# Point mutations in a nanobody directed at ATP synthase subunit epsilon

The target was the ATP synthase F1 subunit epsilon from Bacteroidota.

Target sequence: MKLEIITPEQIVFSGEVSLVTVPGTKGRFTILEHHAPIISSLDAGIITYRVDGNDVNIQSGGGFLEMSNNLISIAVESIDE

Starting nanobody (the binder, numbered sequentially along the chain): QVQLVESGGGLVQTGGSLRLSCAASGRTDSIYAMGWFRQAPGKEREFVSSINLIVDFTFYANSVKGRFTISRDNAKNTVYLQMNSLKAEDTAVYYCAALLARSVLLFRAEAYDYWGQGTQVTVSS

The predicted pose of the binder on its target:
């Protein structure tokens, strides 16, 4: 599945992933391939995505997630680096 | 079709405040997000603020964070931009925009389907 993570200033990541775990407002949850369409607010916290078996963690300032058609799109206010 | 009408622009001194309104009409129940953009003479249109009307999440350009607040009144199909602590660099024509298709690109002008005519904001010292 494809993941795009963006801020108003930059593209943080764009590529193929096997999972994404996000800090949803009702708790952290994981999206796998063929997940049903979803839109969710995200709290500030760690977004984790897996590329080629390796987990990558991003600290974000919060945002929202939209998924459909095996594309996960995440817009966040900010990232810490 | 969606029609957008901005109001509330004007002349204000540095440090002052203005409140812009954007009234939407037409197929307003189809609007996914609304945003504010601005354009100063000789510059490209730039993102100011936006709101996802489904999840109520708001975005701000770094240049306006802490000074500007976007809000909405669904009963009147209207979004507002409260602009405080205005600076000379805030002088521009402010445009309201509406996005009907689902997207995360709420901060990019290219994503928006409908635009208002704009309202002038002039900040003088």
């Amino acid at each position: 599945m494809k993941l795009e993570i963006i801020t108003p200033e930059q593209i943080v990541f764009s590529g193929e992933v096997s999972l994404v775990t996000v800090p949803g407002t009702k708790g952290r949850f994981t999206i796998l391939e063929h997940h049903a369409p979803i839109i969710s607010s995200l709290d500030a916290g760690i977004i984790t995505y897996r590329v080629d078996g390796n987990d990558v963690n991003i600290q974000s300032g919060g945002g929202f997630l939209e998924m459909s058609n095996n594309l996960i799109s995440i817009a966040v206010e900010s990232i810490d680096e | 079709q969606v029609q957008l009408v901005e109001s509330g622009g004007g002349l204000v001194q540095t440090g002052g405040s203005l409140r812009l309104s954007c009234a939407a009409s037409g197929r307003t129940d189809s609007i996914y997000a609304m945003g504010w953009f601005r354009q100063a003479p000789g510059k490209e249109r730039e993102f100011v603020s936006s709101i996802n009307l489904i999840v109520d999440f708001t975005f701000y350009a770094n240049s306006v964070k802490g000074r500007f607040t976007i809000s909405r009144d669904n009963a009147k199909n209207t979004v507002y931009l409260q602009m405080n602590s205005l600076k000379a660099e805030d002088t521009a024509v402010y445009y309201c925009a509406a996005l009907l298709a689902r997207s995360v690109l709420l901060f990019r002008a290219e994503a928006y389907d409908y635009w208002g005519q704009g309202t002038q904001v002039t900040v003088s010292s």

All structures and binding effects reported here were predicted by computation rather than measured in a laboratory.

Trial 1. Upon F57D in the binder's CDR2, the complex was predicted to form far less readily. F57 had rested against target G62, G63 and E77, whereas the aspartate variant could not be placed reliably on the target. The mutation probably removed a ring suited to the flat glycine backbone while bringing a negative charge near E77. The starting design remained the template, meaning the best design so far and the basis for each comparison.

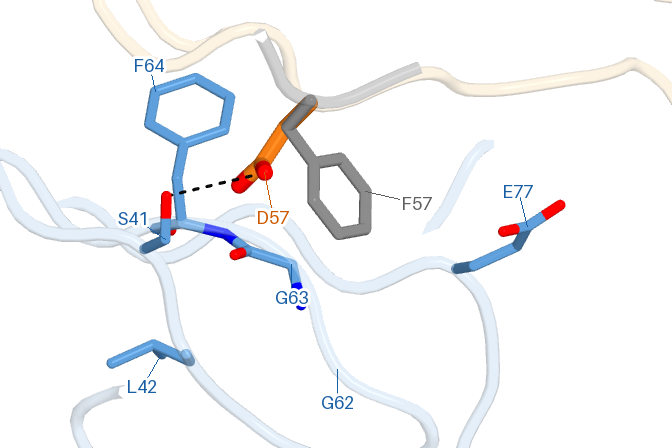
F57D near target G62, G63 and E77, with the old side chain gray, the new one orange and target residues blue. Each close-up shows one of several predicted models, with close polar atoms joined by dashes; the text follows the consensus of the predictions, so the two can differ.

Trial 2. The CDR2 mutation F59L lowered predicted affinity and was not kept. The phenylalanine had covered target F64, A75, V76 and E77, but leucine touched only P8 and E77. A smaller aliphatic side chain apparently could not span this largely hydrophobic strand surface.

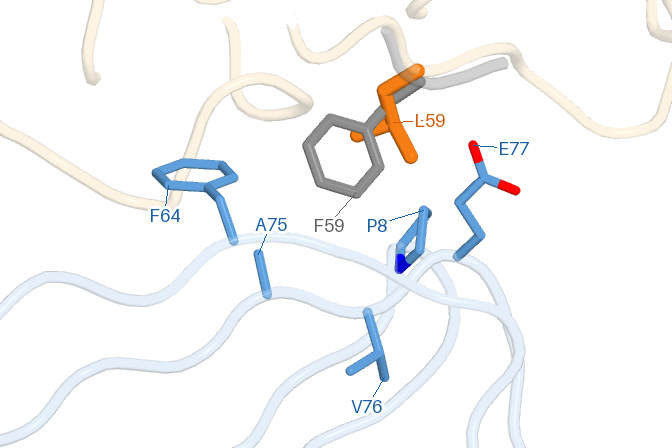
F59L with target P8, F64, A75, V76 and E77.

Trial 3. With Y32R in CDR1, modelled binding stayed about level. The binder exchanged a tyrosine contact with target I39 for a salt bridge to target E66. The new charge pair may only have offset the lost nonpolar contact, and the template was unchanged.

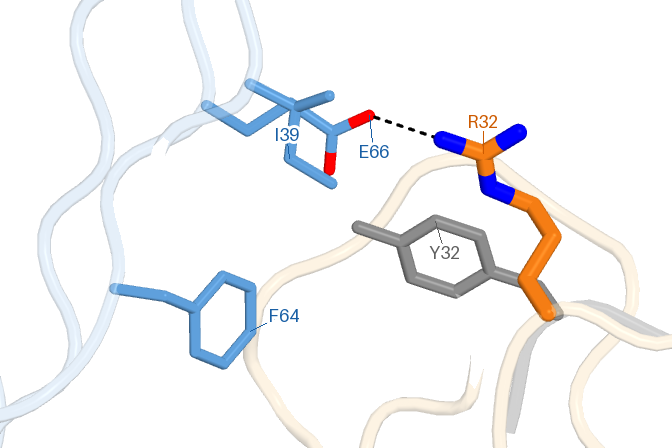
Y32R with target I39, F64 and E66.

Trial 4. The computed effect of R102S, in CDR3, was neutral. Arginine had lain against target E66, and serine formed a hydrogen bond to the same residue. A long, positive side chain therefore seemed dispensable here, although serine offered no reason to change the template.

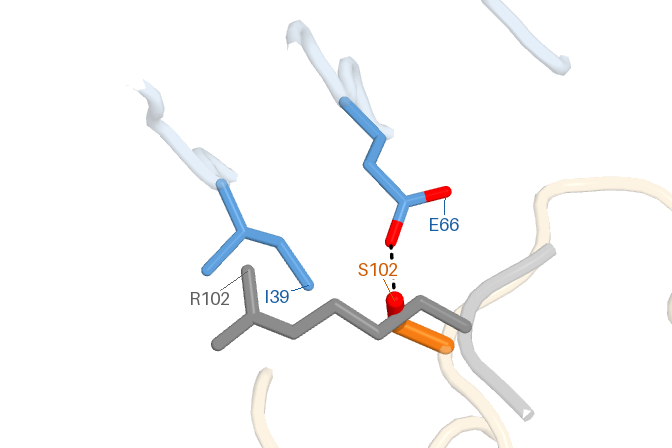
R102S with target I39 and E66.

Trial 5. For predicted binding, L106V in CDR3 was inconsequential and was not adopted. Valine preserved the leucine's contact with target F64, and binder framework residue F47 came into contact with target P8. Either aliphatic side chain appeared adequate beside the F64 ring.

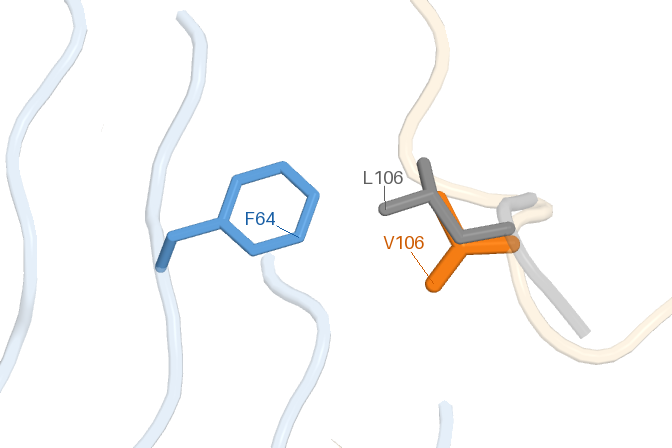
L106V beside target F64.

Trial 6. Upon F107Y in CDR3, the modelled complex formed less readily, so the template kept its phenylalanine. Both rings touched target I6, T7 and P8, leaving the decline unexplained by the contacts. One possibility is that the added hydroxyl was poorly accommodated on this mostly nonpolar patch.

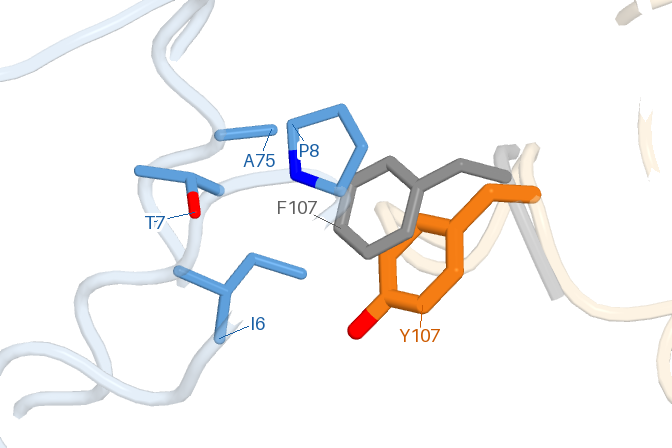
F107Y with target I6, T7, P8 and A75.

Trial 7. L105A, also in CDR3, left predicted affinity essentially unchanged and was set aside. Leucine and alanine each made only glancing contact with target I6, suggesting that the larger side chain had contributed little.

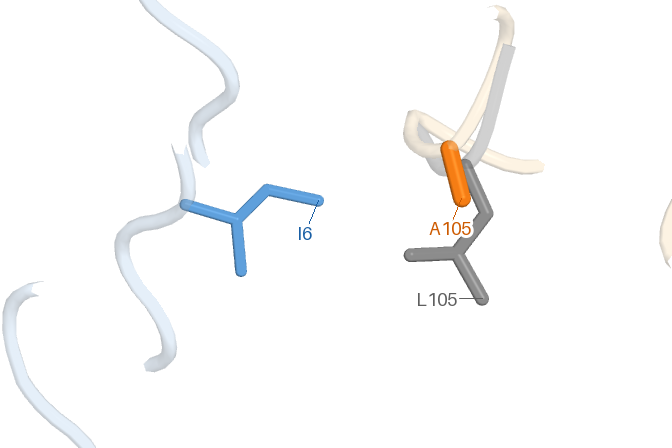
L105A near target I6.

Trial 8. When L105I was made instead, computed binding again held steady. Isoleucine, like leucine, merely grazed target I6. Together with the alanine result, this indicated a peripheral position that tolerated different aliphatic shapes. The template retained L105.

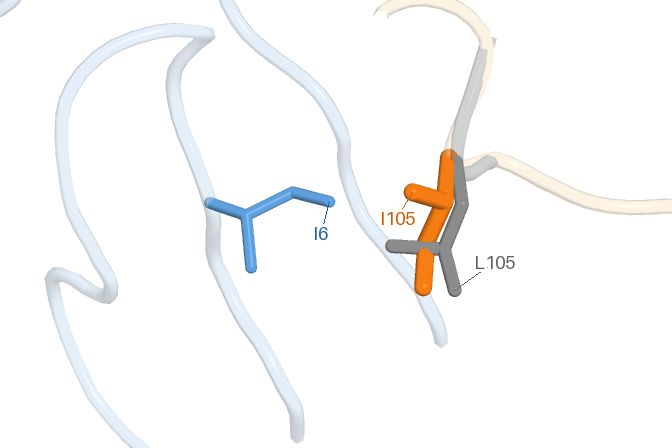
L105I near target I6.

Trial 9. The predicted effect of V104F in CDR3 was neutral. Valine had contacted target I6, F64, S73 and A75; phenylalanine gave up A75 and reached E4. Elsewhere, binder F47 met target P8, binder N62 formed a backbone hydrogen bond with target E9, and binder K65 hydrogen-bonded to the backbone of target E77. The site evidently had room for a ring, but the added contacts brought no net benefit and the mutation was not kept.

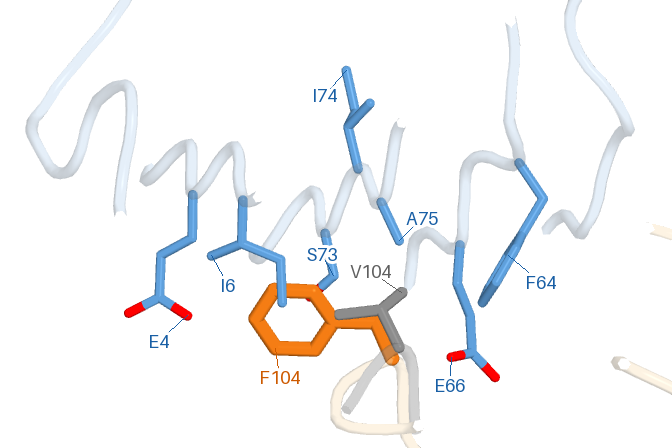
V104F with target E4, I6, F64, S73 and A75.

Trial 10. For modelled binding, Y32P in CDR1 was beneficial. Proline had no persistent contact with the target, and both Y32 and binder V55 lost their hold on target I39. However, binder R102 gained a salt bridge to target E4, binder S103 met target F64, and binder F47 met target P8. The gain was therefore probably indirect, perhaps because proline restricted CDR1 and altered how neighboring CDR3 was seated. This variant became the template.

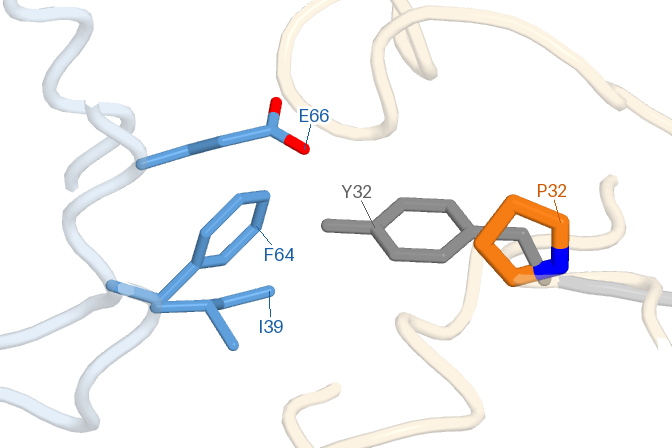
Y32P with target I39, F64 and E66.

Trial 11. Upon S103I in CDR3, the complex was predicted to form more readily. Serine had touched target F64 and bonded to target E66 through both side-chain and backbone hydrogen bonds. Isoleucine kept the backbone bond, lay against F64 and E66, and extended to target I39, while binder V55 lost contact with F64. Better hydrophobic coverage likely outweighed the loss of the serine hydroxyl. The template became Y32P/S103I.

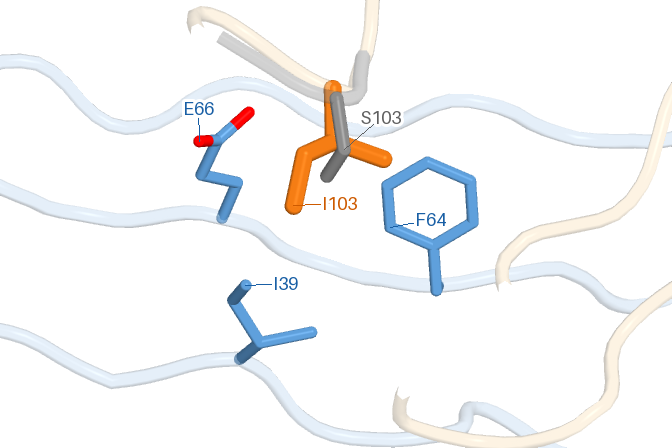
S103I with target I39, F64 and E66.

Trial 12. F59K in CDR2 sharply lowered predicted affinity and was discarded. The ring's contacts with target F64, A75, V76 and E77 gave way to a model with no dependable binding orientation. Although lysine could in principle pair with E77, a flexible, charged chain was presumably a poor cover for the adjoining hydrophobic residues. As with F59L, the result pointed to a need for a broad nonpolar face.

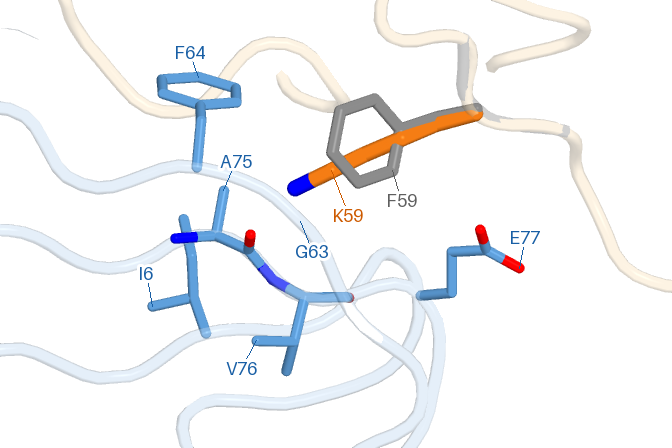
F59K, with the variant superimposed on the earlier design's pose, near target F64, A75, V76 and E77.

Trial 13. With N52M in CDR2, computed binding fell steeply, and the template stayed as it was. Methionine still touched target F64, as asparagine had. However, binder I54 and I103 both lost contact with target I39, and binder V104 lost its backbone hydrogen bond to target E66. The longer side chain may have disturbed the fit of CDR2 and CDR3 together.

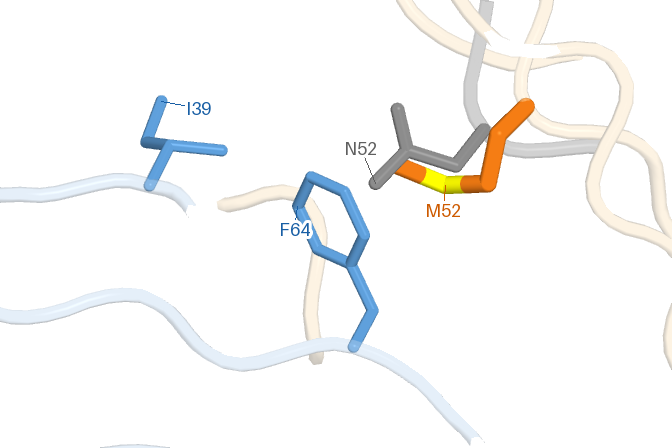
N52M with target I39 and F64.

Trial 14. The modelled effect of F107M in CDR3 was negative. In this template F107 reached target A75 as well as I6, T7 and P8, and methionine kept all but A75. Hydrophobicity alone thus seemed insufficient without the shape of the ring, and F107 was retained.

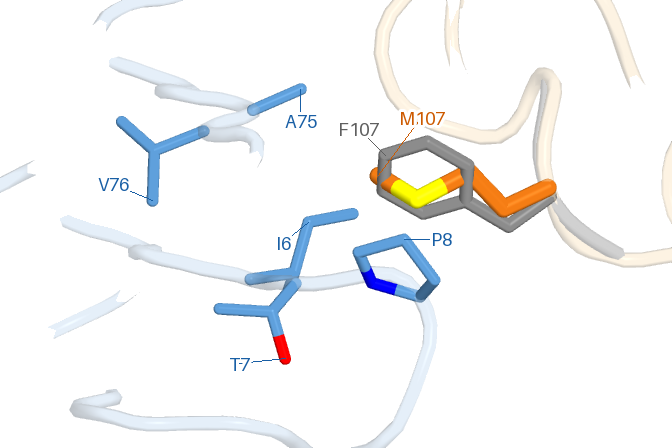
F107M with target I6, T7, P8 and A75.

Trial 15. For predicted binding, F107W was harmful and was not carried forward. Tryptophan contacted the same target residues as phenylalanine, and binder F57 gained contact with target F64. However, binder F47 parted from target P8, and the backbone hydrogen bond between binder V104 and target E66 disappeared. The larger ring may have displaced its surroundings. With tyrosine and methionine also disfavored, the site appeared to match phenylalanine closely.

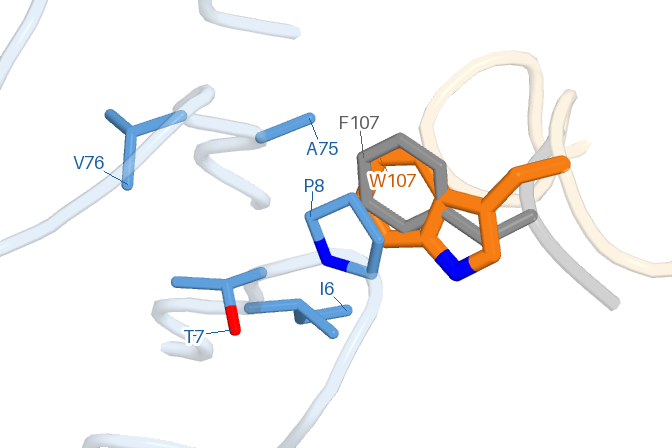
F107W with target I6, T7, P8 and A75.

Trial 16. Upon N52D in CDR2, the computed complex formed much less readily, so N52 stayed. Aspartate maintained the contact with target F64, while binder V55 gained contact with F64 and binder F59 with target G63. These contacts did not account for the drop. A charge beside F64 may have been costly, but because uncharged methionine also fared badly, the position probably depended on both the size and the neutral amide of asparagine.

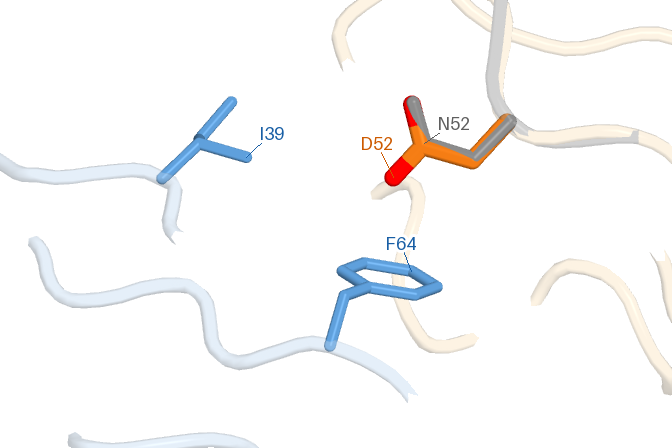
N52D with target I39 and F64.

Trial 17. V104Y in CDR3 raised predicted affinity. In the template, valine touched target I6, S73 and A75. Tyrosine lay against target E4, I6, F64 and S73, added a hydrogen bond to E4, and preserved the backbone bond to target E66. Binder F59 gained contact with target G63, while binder I103 lost target I39. Since V104F had been neutral, the hydroxyl was a plausible source of the gain, although that trial used an earlier template and did not isolate its effect. The mutation was retained.

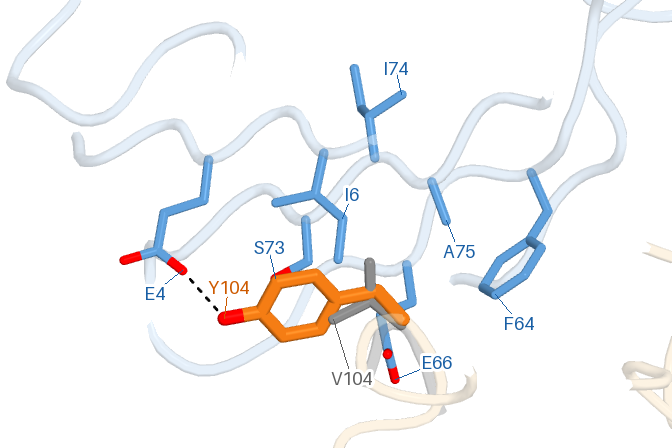
V104Y with target E4, I6, F64, E66 and S73.

The best design overall was Y32P/S103I/V104Y. It was predicted to bind far better than the starting nanobody, and its interface was modelled with confidence.

Final sequence: QVQLVESGGGLVQTGGSLRLSCAASGRTDSIPAMGWFRQAPGKEREFVSSINLIVDFTFYANSVKGRFTISRDNAKNTVYLQMNSLKAEDTAVYYCAALLARIYLLFRAEAYDYWGQGTQVTVSS

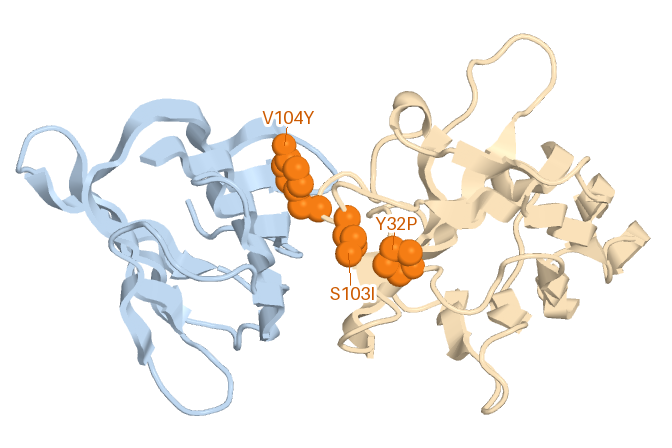
The final complex, with the target pale blue, the binder pale orange and side chains that differ from the start shown as orange spheres.

Taken together, the predictions favored a binder that covered the hydrophobic strand surface around target I6, F64 and A75 and hydrogen-bonded to the nearby glutamates. Phenylalanine was preferred at binder position 57, over target G62 and G63; at 59, over target F64, A75 and V76; and at 107, over target I6, T7 and P8. Target F64 was further enclosed by a small neutral amide at binder 52, isoleucine at 103, leucine or valine at 106, and tyrosine at 104, which also bonded to target E4. The backbone at binder 103 and 104 engaged target E66. Proline was favored at binder 32, probably for its effect on loop shape, while 102 and 105 tolerated the substitutions tried. Binder F47, I54 and N62 contacted target P8, I39 and E9, respectively, but were not varied.

The predictions argued against a negative charge at binder 52 or 57, a long side chain at 52, and lysine or leucine at 59. They also disfavored enlarging, hydroxylating or removing the ring at 107. Additional contacts alone were no assurance of stronger predicted binding.